# Tuning a minibinder against Ribonuclease 3

Our target is Ribonuclease 3 from Ferrimicrobium, a member of a family of enzymes that cut double-stranded RNA. The site is a mostly helical surface with adjoining loops, where hydrophobic side chains lie among histidines and charged residues.

Here is the target sequence: MASRHDSDPEPGILALLPSGFVDHALFAQAMTHRSGTDEPLASNERLELLGDAVVELVVTDRLFHQFPGATEGRLTKLRAALVSRAVLAERASALGLGQLLIVGQADARSANALSNALEALIGAVYEVHGLDGARWFVEHLLDPLLAELTDDLILGDFKSHLHEVLAHLRRGAPSYDVSWTGPDHARVFQVRLRVEGLPVVEGVGHSRKEAEQAASREALRELAALADELAPEFGVALADEGHGFADGSGSRPTRA

And here is our starting binder, with 64 residues and two helices at the interface: RRRERRREIIRLLIALAIAYIDFQDEMAENGGGDDARRIRREFLAKYSALQSRLIEAEEEMERD

This is the structural model for those sequences.
Amino acid sequence: MASRHDSDPEPGILALLPSGFVDHALFAQAMTHRSGTDEPLASNERLELLGDAVVELVVTDRLFHQFPGATEGRLTKLRAALVSRAVLAERASALGLGQLLIVGQADARSANALSNALEALIGAVYEVHGLDGARWFVEHLLDPLLAELTDDLILGDFKSHLHEVLAHLRRGAPSYDVSWTGPDHARVFQVRLRVEGLPVVEGVGHSRKEAEQAASREALRELAALADELAPEFGVALADEGHGFADGSGSRPTRA
Amino acid sequence: RRRERRREIIRLLIALAIAYIDFQDEMAENGGGDDARRIRREFLAKYSALQSRLIEAEEEMERD
């Protein structure tokens, strides 16, 4: 198969399903909206209830292990973003599920119906292939979305990370000197960051926070470079340079 | 033992920061097109492994 062009459509839902699953009775049931049957128990509603529980478990488990440094609050926010009704409906639509969904009338093919059908498919995969099959399916549904939502969960921020490193090194708090130039709608902030044992580093940004992050990033790079130069004795040299208690002051903004 | 655990925590914290810095640089340089997904996948795997080791090291230090 030749390589795909960037504008090629995403493969449909059938490509993500286990081999032979589309021939199973539960696939047919998962694709049957309540409006598309006279028998309430033949619709996808019970599978949707089961699938809702399964997707919550699988996503929570995946996030718990993928981001061991993220707080419960951050994990809860990410889970809500990944498995919201709107997100599931858009994923279902993008995967072509609407064309497979059996409805009584065309307007029953709503965003809610698509979201419910996707959850019903998850429930059906779980019933047939167990938790391992459902995990595989759910993770492949979410991989593109997870990649888009990871930036805030990966590190937190460089400023906080620097403070944690310095606390373990028993060094005093860093000092951030902030200044700015330019008109109110196009200000450029500059931060000069002082850390004991490092040269002064600078950061620039369009906000104080961005400039402080850039400066903190450079300070972490300087610490890593020092560690590389002293690789055999890195921990000894930095850790043994312990200090007395230091009461660092916060940075103050100034106009350049 | 406690000193060695603290050194391990420091090494892991610096490694986490460098992994993220390297990811940012690689995305800025090569993040267009098809490489972006691969770069992100490789970074997340490395970062998660380092975070797991950091959590384990911190827990061991607290038990002492």
């Amino acid at each position: 198969m030749a390589s795909r062009h960037d504008s090629d459509p995403e493969p449909g839902i059938l490509a993500l399903l286990p081999s032979g699953f589309v021939d199973h009775a539960l696939f047919a049931q998962a694709m049957t909206h309540r409006s598309g049957t006279d028998e309430p128990l033949a619709s996808n509603e019970r599978l949707e209830l089961l699938g809702d529980a399964v997707v919550e478990l699988v996503v929570t488990d995946r996030l718990f292990h993928q981001f061991p440094g993220a707080t419960e609050g951050r994990l809860t926010k990410l889970r809500a973003a990944l498995v919201s009704r709107a997100v599931l409906a858009e994923r279902a639509s993008a995967l072509g599920l609407g064309q497979l969904l059996i409805v009584g009338q065309a307007d029953a093919r709503s965003a809610n119906a698509l979201s419910n059908a996707l959850e019903a498919l998850i429930g059906a995969v779980y019933e047939v292939h167990g938790l391992d099959g459902a995990r595989w399916f759910v993770e492949h549904l979410l991989d593109p979305l997870l990649a888009e939502l990871t930036d805030d969960l990966i590190l937190g921020d460089f400023k906080s990370h620097l403070h944690e490193v310095l606390a373990h090194l028993r060094r005093g708090a860093p000092s951030y000197d902030v200044s700015w130039t330019g008109p109110d709608h196009a200000r450029v902030f500059q931060v000069r960051l002082r850390v004991e044992g490092l040269p002064v580093v600078e950061g620039v940004g369009h906000s104080r926070k961005e400039a402080e992050q850039a400066a903190s990033r450079e300070a972490l790079r300087e610490l890593a470079a020092l560690a590389d130069e002293l690789a055999p004795e890195f921990g000894v040299a930095l850790a043994d340079e312990g200090h007395g208690f230091a009461d660092g002051s916060g940075s103050r903004p100034t106009r350049a | 033992r406690r000193r060695e655990r603290r050194r391990e925590i420091i090494r892991l914290l610096i490694a986490l920061a460098i992994a993220y810095i390297d990811f940012q640089d690689e995305m800025a340089e090569n993040g267009g097109g098809d490489d972006a997904r691969r770069i992100r996948r490789e970074f997340l795997a490395k970062y998660s492994a380092l975070q797991s080791r950091l959590i384990e090291a911190e827990e061991e230090m607290e038990r002492d």

Every structure and every effect on binding that we discuss is computed rather than measured. Each variant is built on the best design so far, the working design, and compared with it. Only mutations from a variant that improves on it carry forward.

## 1. L16I and Y20R

We begin in the binder's first helix with L16I and Y20R, a pair predicted to be beneficial. Isoleucine rests against target H161, as leucine did. Arginine keeps tyrosine's packing against target L155 and F158 and adds hydrogen bonds to H161 and the G156 backbone. A long chain with a polar tip plausibly suits this mixed surface, though we cannot separate the two mutations. Both enter the working design.

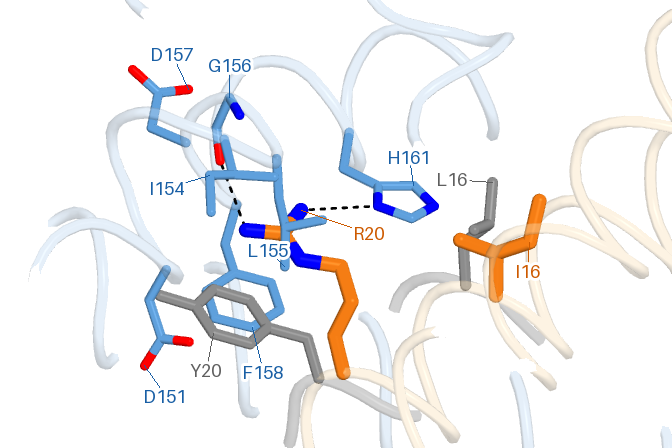
Y20R and L16I are shown near target L155, G156, F158 and H161, with old side chains in gray, new ones in orange and target residues in blue. Each close-up shows one of several predicted models, with close polar atoms joined by dashes; the text counts only contacts that most of the models share.

## 2. I10L and I21V

Together, I10L and I21V are predicted to be strongly deleterious. Binder position 10 keeps target L169 and F234 but lets go of H168. The shorter valine at 21 still reaches target R217 but loses F158 and R221, and binder R20 slips off target L155. Even these conservative mutations thin out the packing, which may explain the cost.

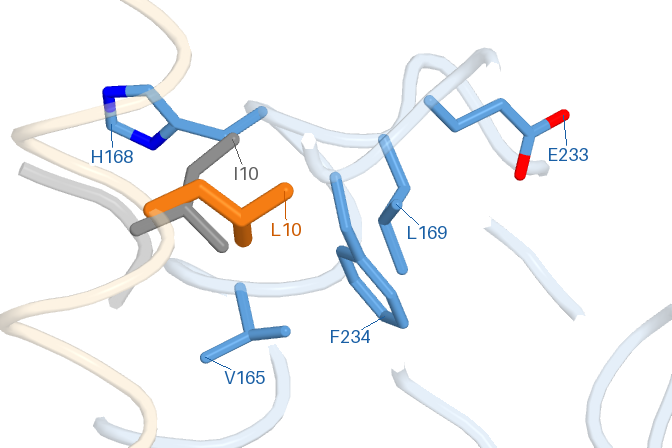
I10L is shown beside target H168, L169 and F234.

## 3. Y47Q and E58N

In the second helix, Y47Q with E58N is predicted to be neutral. Tyrosine lay against target F67, which glutamine only grazes. Asparagine removes a negative charge near target E164 but finds no lasting partner. Lost packing and relieved repulsion may cancel, or neither may matter much.

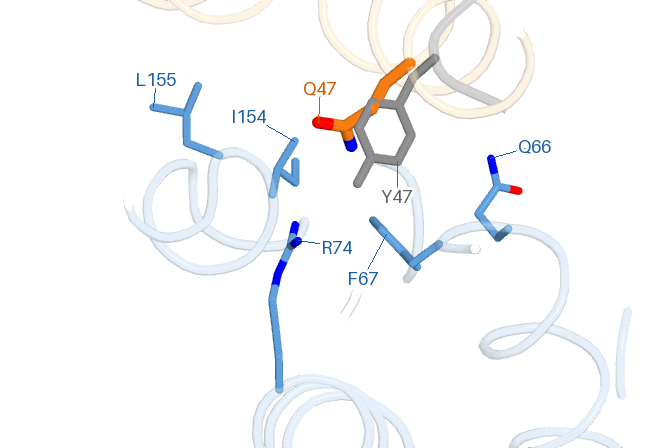
Y47Q appears with target F67, I154 and L155.

## 4. I14M and D25N

For I14M with D25N, the prediction is deleterious. Methionine stays on target A224 and trades F234 for V165 and L223. Binder D25 formed salt bridges with target R217 and R221, whereas asparagine offers only a hydrogen bond to R217. Removing the charge opposite those arginines is a likely cost, although methionine may contribute.

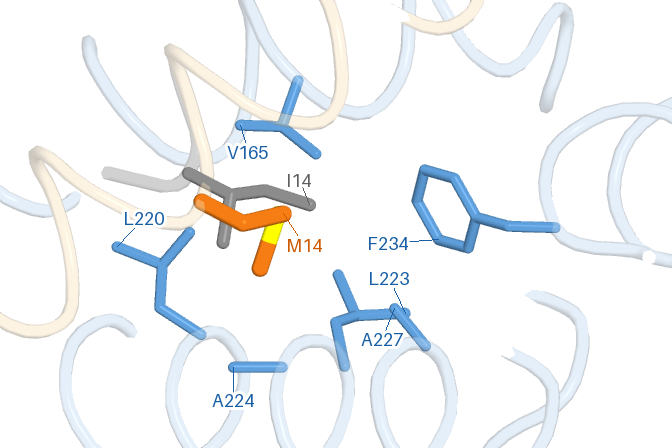
I14M is drawn among target V165, L223, A224 and F234.

## 5. R2K and R37M

The combination of R2K and R37M is predicted to be neutral. Binder position 2 has no lasting hold on the target with either side chain. At 37, a glancing contact with target D143 gives way to packing against A147, with no evident gain.

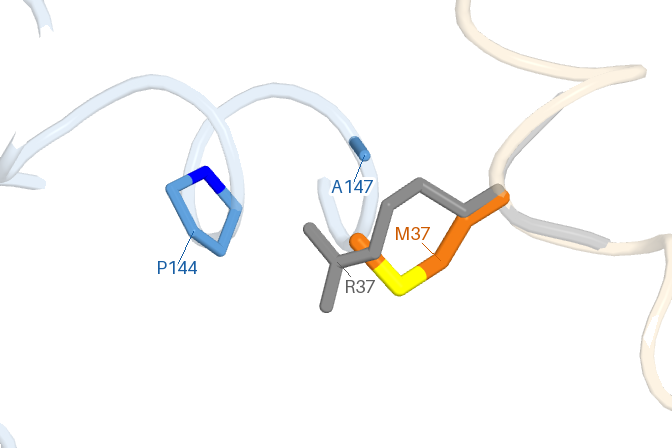
R37M is shown near target P144 and A147, with the old binder overlaid on the new pose.

## 6. F43I and Q51W

Next come F43I and Q51W, predicted to be deleterious. Binder F43 only brushed target L155, and binder Q51 target P68 and G69. Neither replacement settles against the target. The binder also shifts, and its R20, F23 and R40 lose their packing with target L155, D151 and A147, respectively. The harm may therefore come through the overall fit.

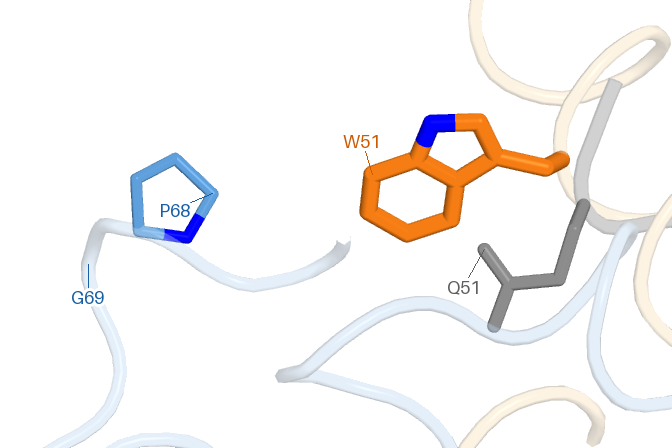
Q51W appears beside target P68 and G69.

## 7. R20L and Q51R

R20L and Q51R have a neutral predicted effect. Leucine gives up arginine's hydrogen bonds and lies against target I154, F158 and H161. Meanwhile, the previously marginal position 51 gains salt bridges to target D157 and E164 and a hydrogen bond to H161. Perhaps the new arginine compensates for the old one.

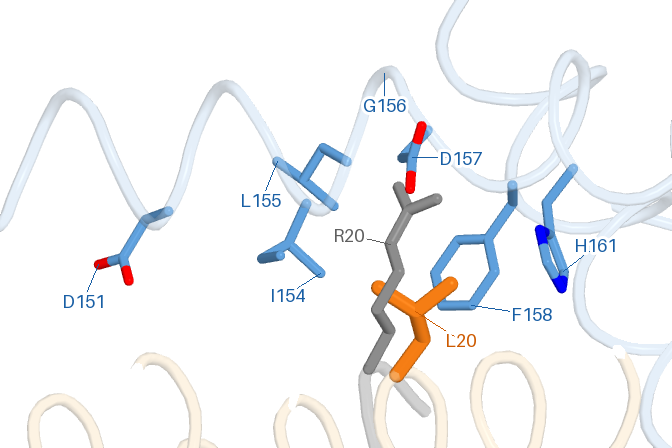
R20L is drawn with target I154, G156, F158 and H161.

## 8. L13I and R40E

The variant carrying L13I and R40E is predicted to be strongly deleterious. Its placement on the target is too uncertain for us to read new contacts. In the working design, binder L13 nestles against target E164, V165 and H168, and binder R40 against target A147. Branching nearer the backbone may spoil the fit at 13, or glutamate may be repelled by nearby target D151.

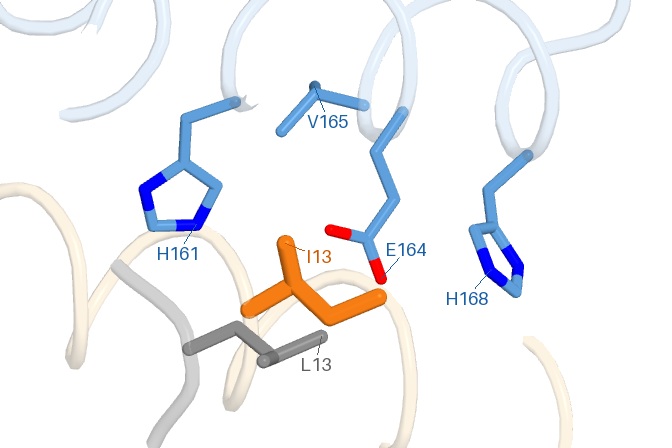
L13I is shown with target H161, E164, V165 and H168.

## 9. R2Y and I14P

Now take R2Y with I14P, where the prediction is strongly deleterious. Binder position 2 still has no stable partner. Proline keeps target A224 and exchanges F234 for A227, while the binder moves and its I10 loses target H168. Proline lacks the backbone hydrogen that helical bonding needs, so a distorted first helix is a reasonable suspect.

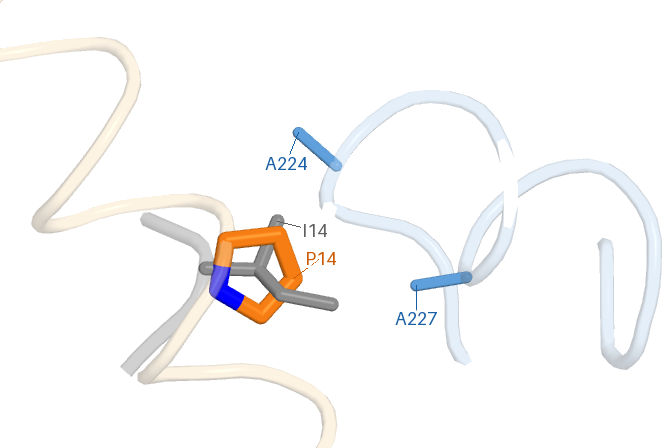
I14P appears near target A224 and A227, with the old binder superimposed on the new pose.

## 10. I9V and I10F

I9V plus I10F is predicted to be neutral. Valine preserves the contact with target H168. Phenylalanine keeps target L169 and swaps H168 and F234 for V165 and L238 as the binder resettles. So position 10 can lose target H168 without an overall penalty, which hints that I21V mattered in variant 2.

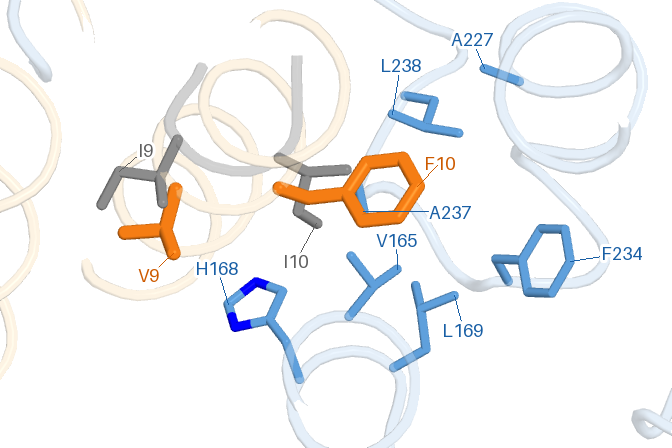
I10F and I9V are drawn near target V165, H168, L169, F234 and L238.

## 11. I14L and E58K

The pairing of I14L and E58K is predicted to be beneficial. Leucine retains target A224 and leaves F234 for V165 and L223. Lysine turns a like-charge encounter with target E164 into a salt bridge, and binder R6 gains a hydrogen bond to the backbone of target H168.

The charge reversal is an appealing explanation, since methionine at 14 reached the same partners in a variant predicted to be deleterious. Still, neither mutation is tested alone. Both join L16I and Y20R in the working design.

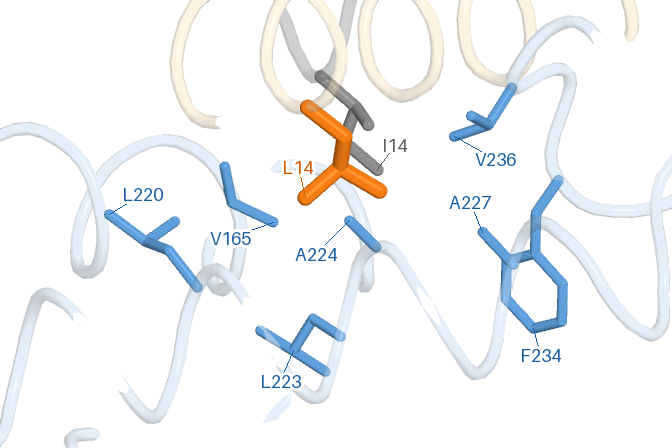
I14L is shown among target V165, L223, A224 and F234.

## 12. A17V and L44Q

With A17V and L44Q, the effect is predicted to be strongly deleterious. Valine meets target H161 and L220, just as alanine did. Glutamine replaces faint contacts with a hydrogen bond to target R62 and packing against target Q66. The contacts do not explain this result, though valine may be too bulky for the space alanine fills.

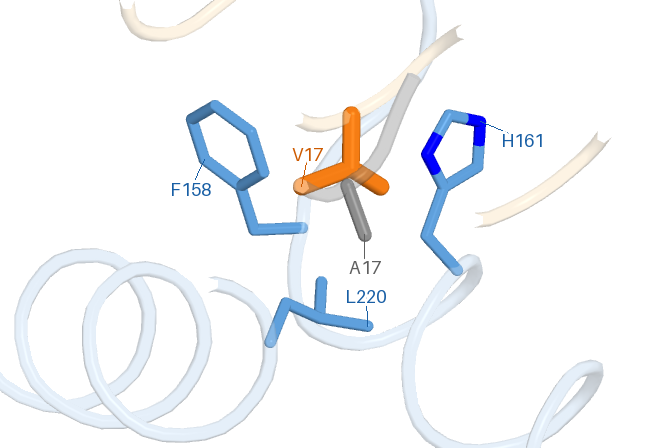
A17V appears with target F158, H161 and L220.

## 13. S48N and E62A

S48N and E62A are predicted to be neutral. Serine's hydrogen bond to the backbone of target Q66 is replaced by packing against target P68, apparently an even trade. Binder position 62 makes no sustained contact before or after.

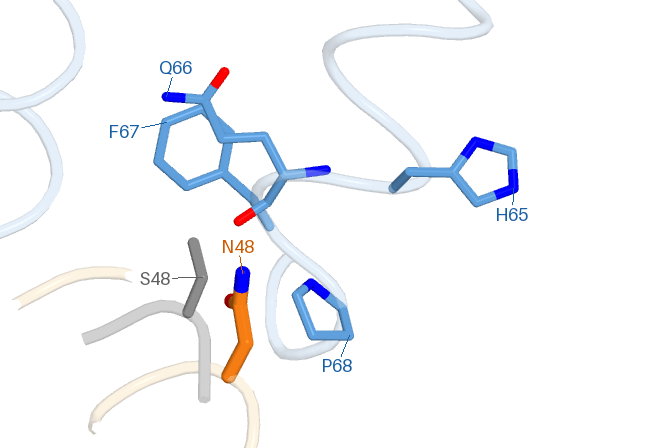
S48N is shown beside target Q66, F67 and P68.

## 14. S48N and S52R

Combining S48N with S52R also gives a neutral prediction. This time asparagine keeps the hydrogen bond to the target Q66 backbone, seemingly doing serine's job. At binder position 52, arginine merely skims target P68, as serine did.

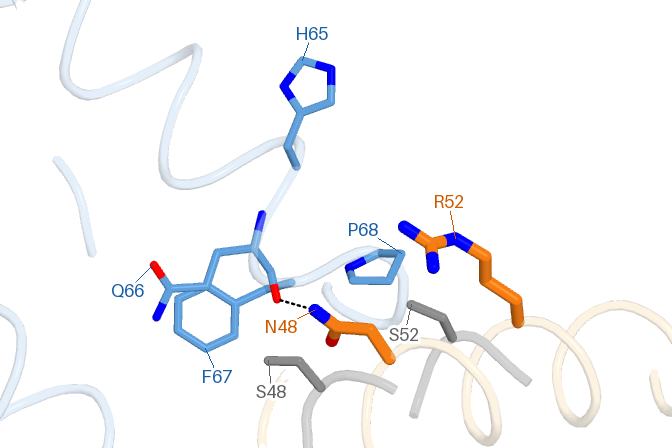
S48N and S52R are drawn along target H65, Q66, F67 and P68.

## 15. L44E and S48N

L44E alongside S48N is predicted to be neutral. Leucine only grazed target F67 and I154, while glutamate hydrogen-bonds to target Q66. Asparagine keeps the bond to that residue's backbone and adds packing against target P68. Position 44 can thus accept a polar residue, which turns our suspicion in variant 12 toward A17V.

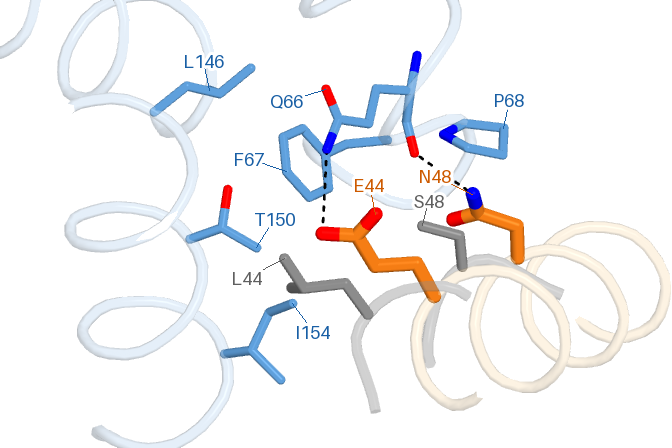
S48N and L44E appear near target Q66, F67, P68 and I154.

## 16. F23Y and S48N

The prediction for F23Y with S48N is neutral. Tyrosine keeps the ring against target D151 and adds a hydrogen bond to it, while position 48 trades its bond to target Q66 for packing against P68. The new bond may gain little because water competes for the same groups.

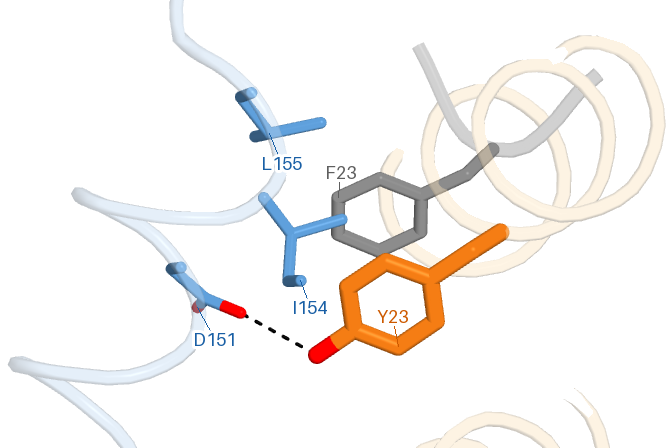
F23Y is shown with target D151, I154 and L155.

## 17. S48N and E59A

Pair S48N with E59A, and the variant is predicted to be neutral. The hydrogen bond to the target Q66 backbone survives. Binder position 59 has no stable partner in either form, so its charge probably matters little here.

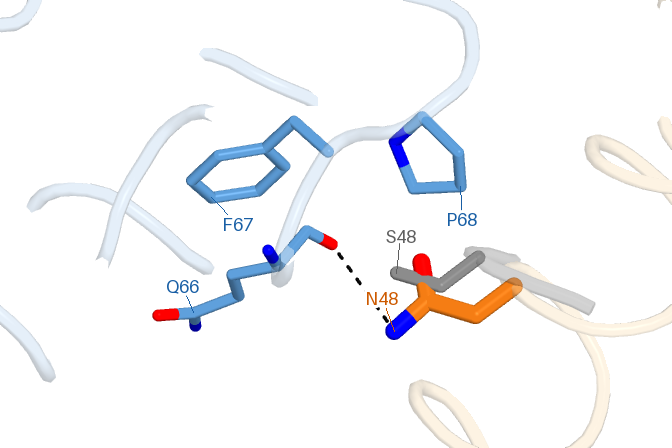
S48N is drawn next to target Q66, F67 and P68.

## 18. L13T and S48Y

L13T and S48Y are predicted to be strongly deleterious. Threonine retains target V165 but loses E164, H168 and the backbone hydrogen bond to H161. Binder R6 also loses its bond to target H168. Tyrosine spreads over target H65, Q66 and P68, bonding to the backbone of H65 instead of Q66. A small polar residue probably cannot fill leucine's place, though tyrosine may share the blame.

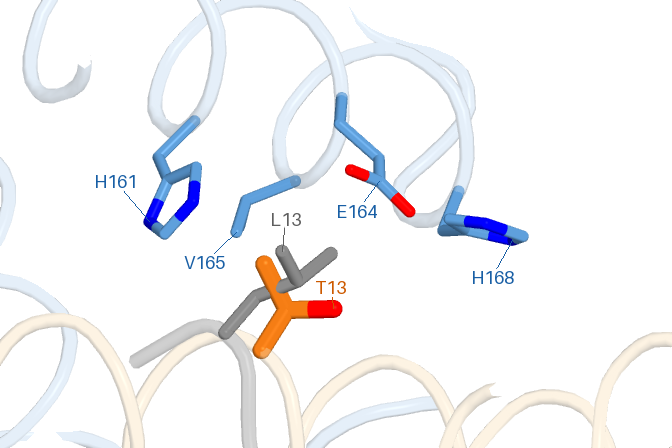
L13T appears among target H161, E164, V165 and H168.

## What this target wants from a binder

The best design is variant 11, which carries I14L, L16I, Y20R and E58K. It is predicted to be far better than the start, and its interface is modelled with confidence.

Here is its sequence: RRRERRREIIRLLLAIAIARIDFQDEMAENGGGDDARRIRREFLAKYSALQSRLIEAKEEMERD

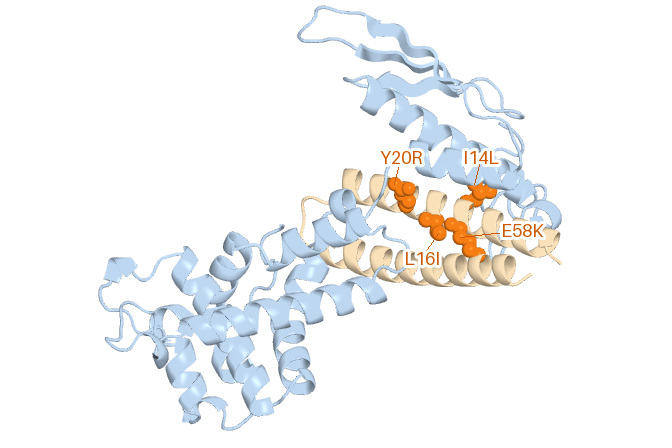
The final complex shows the target in pale blue and the binder in pale orange, with the I14L, L16I, Y20R and E58K side chains as orange spheres.

The predictions favor a hydrophobic face on the binder's first helix. Its I9, I10 and L13 gather around target H168, its L14 and I18 meet target A224, its I16 and A17 lie against target H161, and its I21 reaches target F158. Because mutations come in pairs, individual preferences remain inferences, but leucine at 13 and 14, a small residue at 17 and isoleucine at 21 look worth keeping.

Around that face, the predictions favor complementary polar groups: an acid at binder position 25 for target R217 and R221, and a base at 58 for target E164. Arginine at 20 offers both packing and hydrogen bonds, although leucine does about as well when accompanied by Q51R. Binder position 48 accepts serine or asparagine, and positions 52, 59 and 62 appear permissive.

What should we avoid? The predictions argue against proline within the first helix, isoleucine or threonine at 13, added bulk at 17, a shorter side chain at 21, loss of the charge at 25, and F43I with Q51W. They favor preserving the close fit of the first helix and matching the target's charges around it.